Substitutions in an antibody Fv against a RelE/ParE family toxin

The target was a type II toxin-antitoxin system RelE/ParE family toxin from Comamonadaceae.

Target sequence: MPCHVTWRPHALEQLAELVERIAAHDFAAARRLHDDLWQAPDPLTKDPMVVHKPSPFVEGQREIVVRPAYIVLYELDEVTKTATVTAVYHARQQRP

Starting Fv, numbered sequentially within VH and VL: VH: DVQLQESGPGLVKPSQSLSLTCSVTGYSITRGKVWSWIRQFPGNKLEWMGYIDYDGDTAFNPSLKSRFSITRDTSKNQFFLKLNSVTTEDTATYYCTRGFKYLGYLSFWGQGTSVTVSS VL: DIQLTQTTSSLSASLGDRVTISCRASQDNDTFTNWYQQKPDGTVKLLIYYDYVPWSGVPSRFTASGSGRDYSLAISNLEQEDIATYFCQQLNNGVTTFGGGTKLEIK

In silico complex, binder last:
């Protein structure tokens, strides 16, 4: 069942802040990180049965792990077929 | 929510100084980001003038003569533009913005304040 | 010194149309192109950042693309609220540069 992916404003700010920190030193690496995090929920647009683990910290949300340390959190609404990205963070530095 | 609001005189005589204030709510100007002044001339051209960042460091458009300064008051959460010795060519709408230092986009804009330089 | 050229300064279209606004950089630099919408009342908001990513709340009918020196903003199914001037922008070597703007009118 394909989902439509949307992003909360806070999640876009978190993505930008993570990437901004890298961009200060390595623009090419910042570009790669942005693309990886932005594209992380893309499989949900094709098959929402792709298994993501429940968040250990936020009830009702699932997490996508990127480059083992980055987390993309989302809520899935199966009635509307909408996956909403709610947060993006580095697992060892900040939690939602 | 983050909001920016410009204030200052709408009319300034040639050779005088123009002083503008940007009042920021919803985000501390020392927390992060760059805090910029953009002006728009008659005919729609936009020109980035410069910024003051969260550490208080400034950067300026190298194509502009250094007739202006950007300063801040962290206790009031405000930043300022002072442009000296104005001419009619400084007539513009002035915007203040919040943006990203290295990613370069300007995510929040004030409403703009119209400034006319005329005798 | 980077210049951004929007060759079309004014564009007239009908409701429901698709239009494309072009932006060409004078150099191919490793940077992002961003797009802003300025309403007739003078208010400006970020529309697209990172070449193609819509900012929060931007309708899906706005899309952007490009690489190298050539970038574009496309608006499909034009609505009355899309009457605005559109600007491209880049950050290069610490300097922010804007295109000259493209004014969209509904005929």

All structures and binding effects here were predicted from computer-generated interfaces, and none was measured.

Mutant 1. VH F100Q + VL Y52R was predicted to impair binding relative to the starting design, which remained the current lead. VH F100 had rested against A16, E17 and E20 on a target helix, whereas glutamine only grazed A16 and E20. VL R52 replaced a hydrogen bond to target D35 with a salt bridge, while VL D30 lost contact with target F27 and VL Y50 stopped packing against target R31. The new charge pair may have been too little to offset the lost packing, though neither substitution was tested alone.

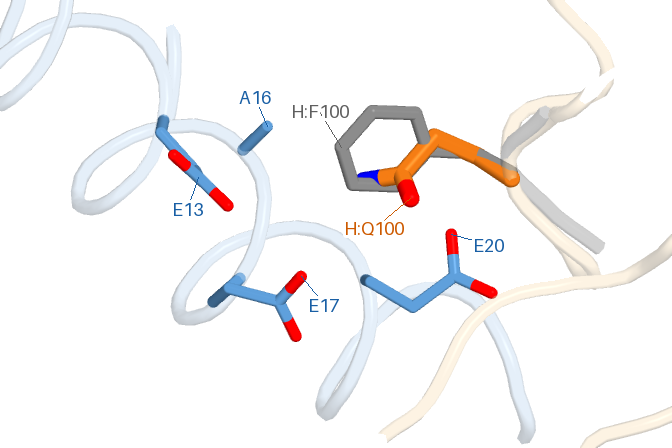
VH F100Q is shown near target E13, A16, E17 and E20, with the old side chain gray, the new one orange and target residues blue. Here and below, any dashes link polar atoms that lie close in one sampled model; the text goes by what most predictions agree on, which may be fewer bonds.

Mutant 2. With VH K101N + VL Y50T, predicted affinity stayed about level with the current lead, and the pair was not kept. VH 101 bonded to target E20 through its backbone, which asparagine could do as well as lysine. VL Y50 had lain against target R31, H34 and D35, hydrogen bonding to D35 and the R31 backbone. The shorter threonine touched and hydrogen bonded to H34 alone, and the salt bridge from VL D30 to target R31 disappeared. The tyrosine's polar network therefore seemed to contribute little overall.

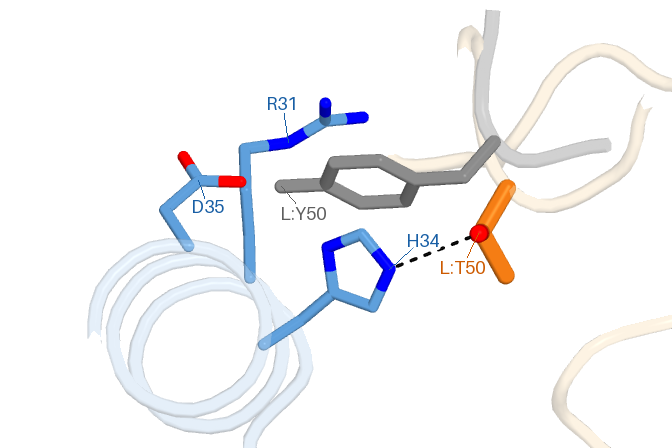
VL Y50T is shown with target R31, H34 and D35.

Mutant 3. When VL Y50F was applied, the modelled interaction strengthened, and this mutant became the current lead. Without the hydroxyl, the ring gave up its contacts with target R31 and D35 and settled against target V19 and H34. The salt bridge between VL D30 and target R31 was lost again. Exposed hydrogen bonds often gain little because water competes for the same partners, so trading them for nonpolar contact with V19 plausibly explained the improvement.

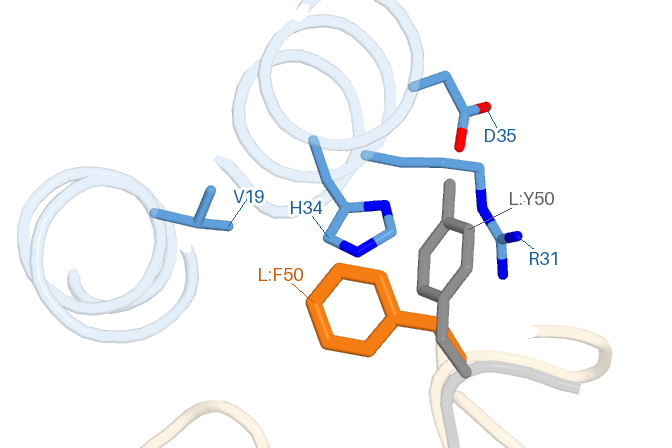
VL Y50F is shown with target V19, R31, H34 and D35.

Mutant 4. With VH F100H + VH Y102D present, the Fv's predicted hold on the target loosened greatly, and the pair was dropped. In the current lead, VH F100 covered target A16, E17 and E20, while VH Y102 lay along target E20, A23 and A24 and bonded to E20 through its backbone. The mutant could not be placed reliably on the target, so its contacts offered no explanation. Making both positions more polar, with an acid next to target E20, was a possible cause.

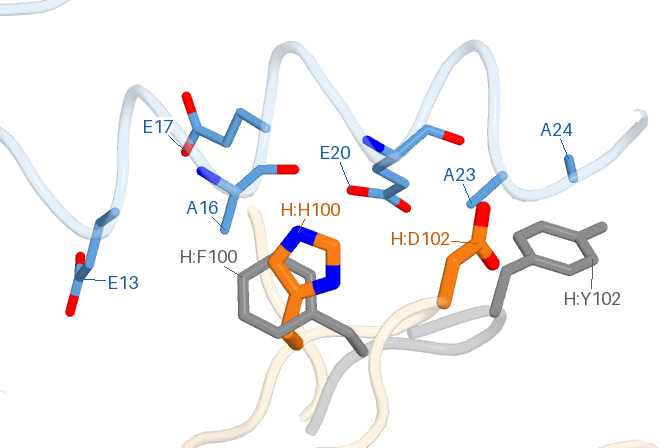
VH Y102D and VH F100H are shown with target E13, A16, E17, E20, A23 and A24.

Mutant 5. VH L103A + VH F108H was computed to destabilize binding and was set aside. Alanine preserved the backbone hydrogen bond to target E20 but lost the leucine's packing against target A16, V19 and E20. VH F108 had only brushed target E13, and histidine made no lasting contact. Elsewhere, VL D30 parted from target F27 and VL W55 from target L12. Reduced packing across the interface may have been responsible, but the cost could not be assigned to either substitution.

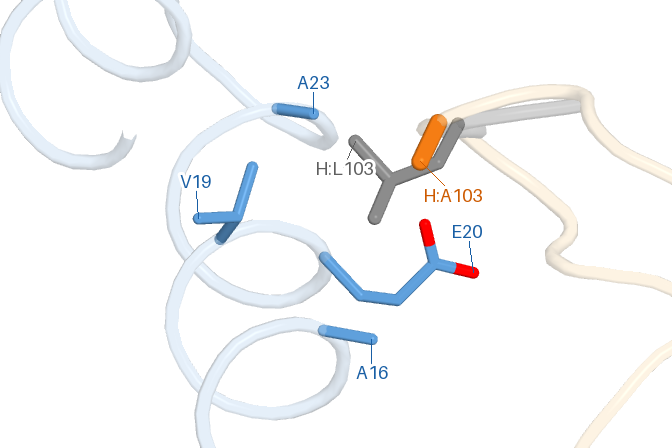
VH L103A is shown with target A16, V19, E20 and A23.

Mutant 6. VL F32L + VL Y52V made little difference to predicted binding and was not carried forward. Leucine at VL 32 kept the phenylalanine's contact with target F27 but no longer reached target R31. Valine at VL 52 lost the tyrosine's hydrogen bond to target D35 and its packing against target W38. VL D30 also left target F27, and VL T31 lost its backbone bond to target R31. That so much could go suggested that these contacts carried little of the interface.

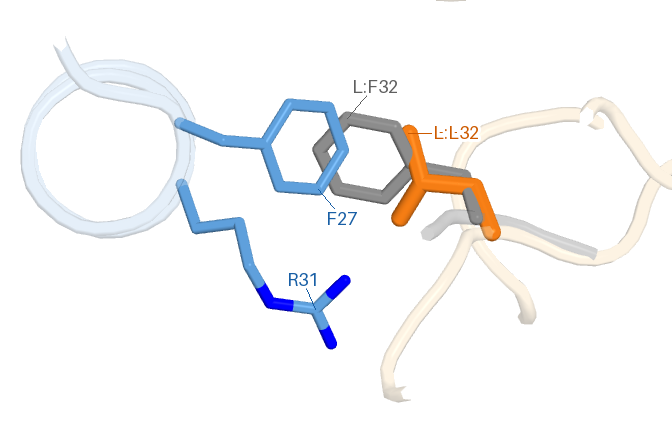
VL F32L is shown with target F27 and R31.

Mutant 7. The expected affinity of VL D30E + VL P54N stayed close to that of the current lead, which was retained. Glutamate lay against target F27 much as aspartate had, with the same charge. VL P54 had sat against target W38, while asparagine only skimmed target L12 and W38. The proline's contact appeared dispensable in this pairing.

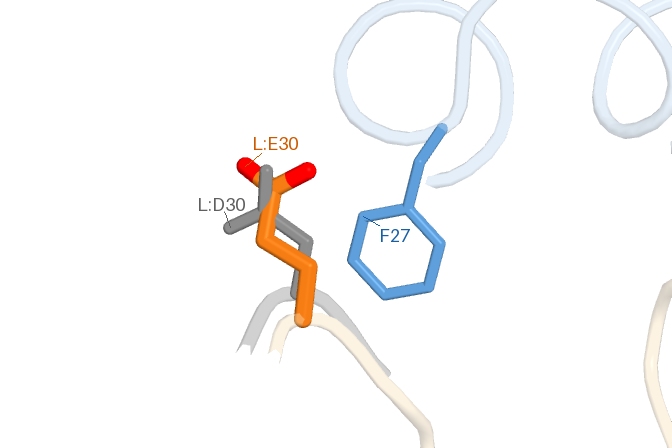
VL D30E is shown beside target F27.

Mutant 8. When VH L103S + VH Y105S was applied, modelled binding persisted about unchanged, so the current lead stood. Serine at VH 103 lost the leucine's packing against target A16, V19 and E20, but kept the backbone bond to E20 and added a side-chain hydrogen bond to it. VH 105 lost only a glancing contact with target A16. VL Y49 gained a hydrogen bond to the target L12 backbone, VL F50 reached target A16 and VL Y52 met target H34, while VH K33 lost its salt bridge to target E13. These gains may have supplied compensation that the alanine mutant lacked.

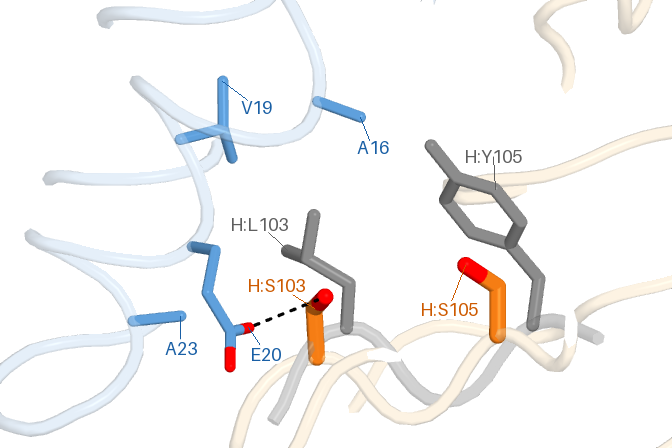
VH L103S and VH Y105S are shown with target A16, V19, E20 and A23.

Mutant 9. With VH Y102L + VL F32Y present, the predicted grip on the target held roughly steady, and neither substitution was adopted. Leucine reproduced the tyrosine's backbone bond to target E20 and its packing along target E20, A23 and A24, suggesting that this small nonpolar patch did not require a ring. VL Y32 stayed against target F27 but left target R31. VL Y49 gained packing and a hydrogen bond with target H34, while VL D30 lost target F27 and VL T31 lost its backbone bond to target R31.

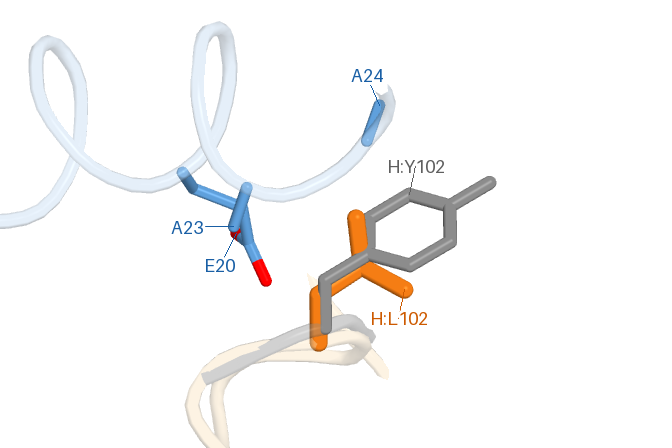
VH Y102L is shown with target E20, A23 and A24.

Mutant 10. VH R98A was computed to be about neutral for binding and was not kept. Alanine removed the arginine's salt bridge to target E13. Meanwhile, VH R31 took over from VH K33 as the salt-bridge partner of target E17. With several basic side chains near these glutamates, an individual charge pair seemed expendable.

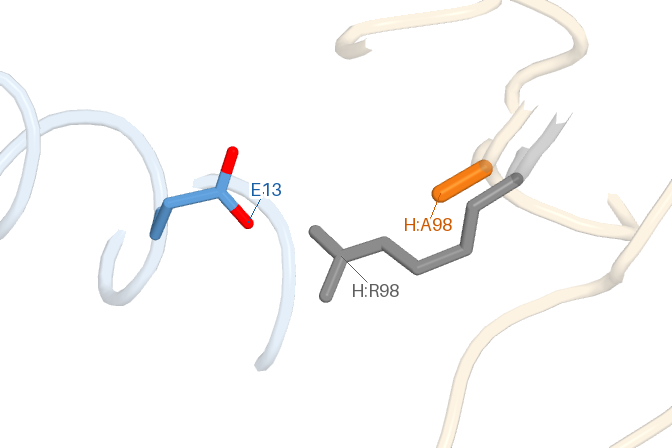
VH R98A is shown near target E13.

Mutant 11. VL D30N + VL F50Y was predicted to impair binding and was discarded. The restored tyrosine left target V19, lay against target R31 and H34, and again hydrogen bonded to target D35 and the R31 backbone. VL N30 only brushed target F27 and R31, where aspartate had rested against F27, and VL Y52 lost target W38. The result agreed with mutant 3 in disfavoring tyrosine at VL 50, although the asparagine may have contributed.

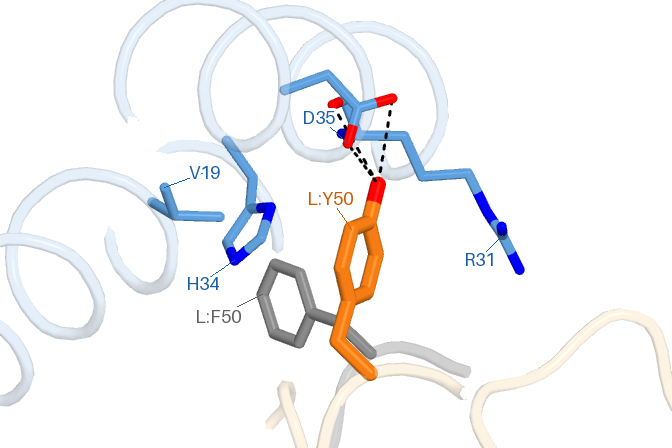
VL F50Y is shown with target V19, R31, H34 and D35.

Mutant 12. The predicted affinity of VH Y102E + VL F50Y sank below that of the current lead, which was kept. Glutamate retained the backbone bond to target E20 and contact with target E20 and A24, but lost A23 and brought a negative charge near E20. VL Y50 again left target V19 for R31, and VH L103 also lost V19. Charge repulsion and the uncovering of V19 were both plausible causes. Since tyrosine at VL 50 was already disfavored, the glutamate's own cost remained uncertain.

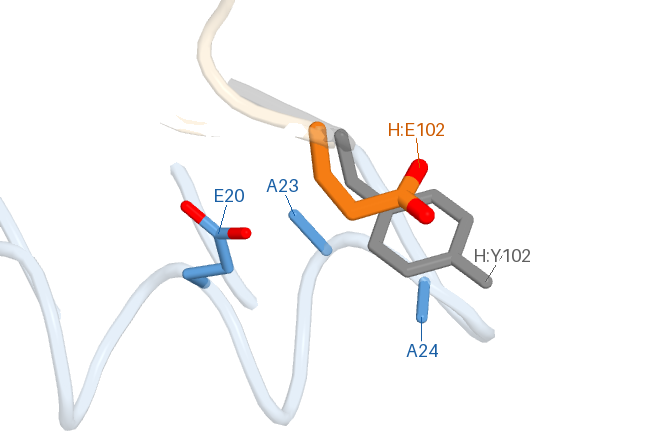
VH Y102E is shown with target E20, A23 and A24.

Mutant 13. When VH S107Y + VL V53F was applied, modelled binding strengthened, and this mutant became the current lead. VH S107 had made no lasting contact, whereas tyrosine reached target E13, lying against it and hydrogen bonding to it. VL F53 met target H34 and W38 as valine had, but offered those rings a broader face. VH K33 gained packing against target E13, and VL Y49 gained packing and a hydrogen bond with target H34. VL Y52 lost target D35 and W38, and VL T31 lost its backbone bond to target R31. Fuller coverage of E13 and H34 probably outweighed these losses, though the substitutions could not be credited separately.

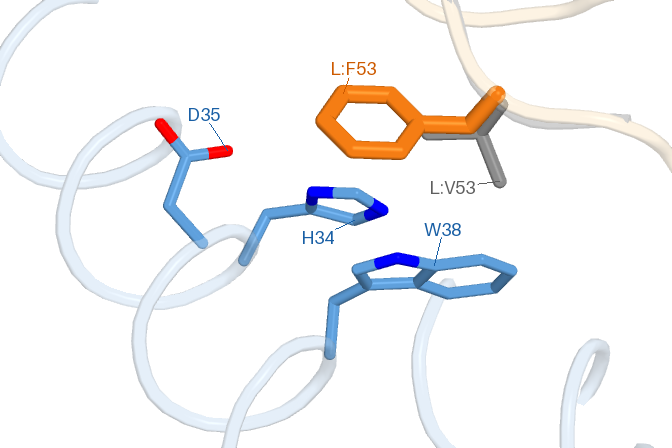
VL V53F is shown with target H34, D35 and W38.

Mutant 14. With VL F32R + VL F50H present, the predicted hold tightened, and this mutant took over as the current lead. Arginine kept the phenylalanine's contact with target F27 but no longer packed against target R31, whose positive charge now lay close to its own. Histidine moved from target V19 and H34 to F27, and VL D51 lost its salt bridge to target R31. Closer enclosure of F27 may have helped, but the contacts did not readily explain the gain, given the unfavorable change in charges.

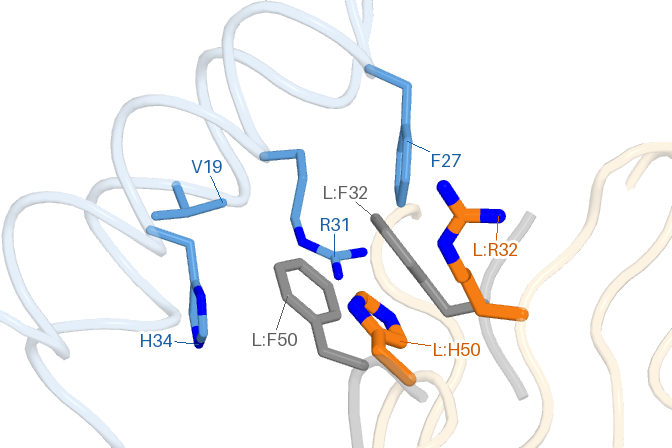
VL F32R and VL F50H are shown with target V19, F27, R31 and H34.

Mutant 15. VH L103Y was computed to destabilize binding severely and was rejected. Leucine had fitted against target A16, V19 and E20, whereas tyrosine lay against target V19, A23 and F27 and lost the backbone bond to E20. VH K33 lost its packing and salt bridge with target E13, and VL R32 lost target F27. The ring was probably too bulky and displaced the loop, since leucine, alanine and serine had all preserved that backbone bond.

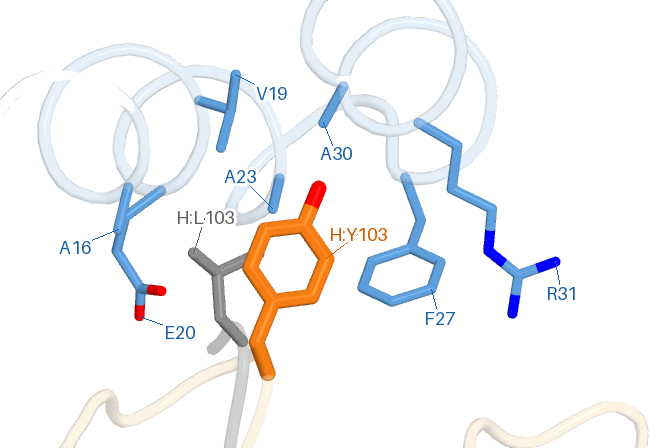
VH L103Y is shown with target A16, V19, E20, A23, F27, A30 and R31.

The best design overall was mutant 14, carrying VH S107Y + VL F32R + VL Y50H + VL V53F. It was predicted to bind far better than the starting Fv, with a confidently modelled interface.

Final Fv: VH: DVQLQESGPGLVKPSQSLSLTCSVTGYSITRGKVWSWIRQFPGNKLEWMGYIDYDGDTAFNPSLKSRFSITRDTSKNQFFLKLNSVTTEDTATYYCTRGFKYLGYLYFWGQGTSVTVSS VL: DIQLTQTTSSLSASLGDRVTISCRASQDNDTRTNWYQQKPDGTVKLLIYHDYFPWSGVPSRFTASGSGRDYSLAISNLEQEDIATYFCQQLNNGVTTFGGGTKLEIK

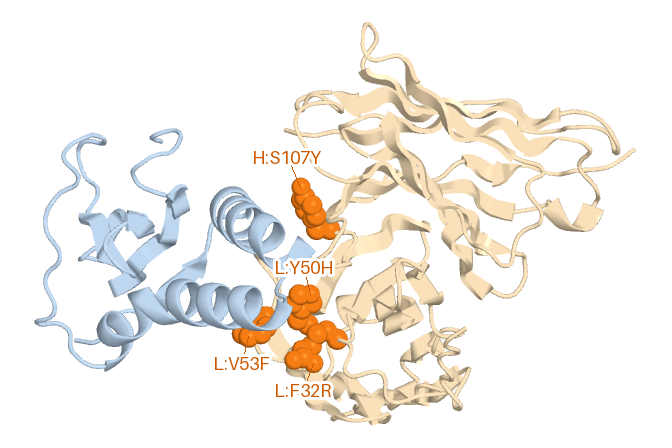
The whole final complex is shown with the target pale blue, the Fv pale orange and the side chains that differ from the start as orange spheres.

The predictions favored an interface centered on VH 100–103, with backbone hydrogen bonds from VH 101–103 to target E20 and nonpolar side chains over target A16, V19, A23 and A24. That meant phenylalanine at VH 100, tyrosine or leucine at VH 102, and leucine at VH 103, where serine was also tolerated in one pairing. Target E13 and E17 suited nearby basic residues such as VH K33, although VH R98 was dispensable.

On the VL side, the predictions favored covering target F27 with VL R32 and H50, and target H34 and W38 with the rings of VL Y49 and F53. The gains came in pairs, VL R32 with VL H50 and VL F53 with VH Y107, so those are best carried together. VL W55 and S56 completed the edge at target L12, P9 and W7, while polar contacts to target R31 and D35 appeared optional. The clearest things to avoid were tyrosine at VH 103 and at VL 50. Polar replacements at VH 100 and acids at VH 102 were also suspect, though they were tested only alongside other substitutions.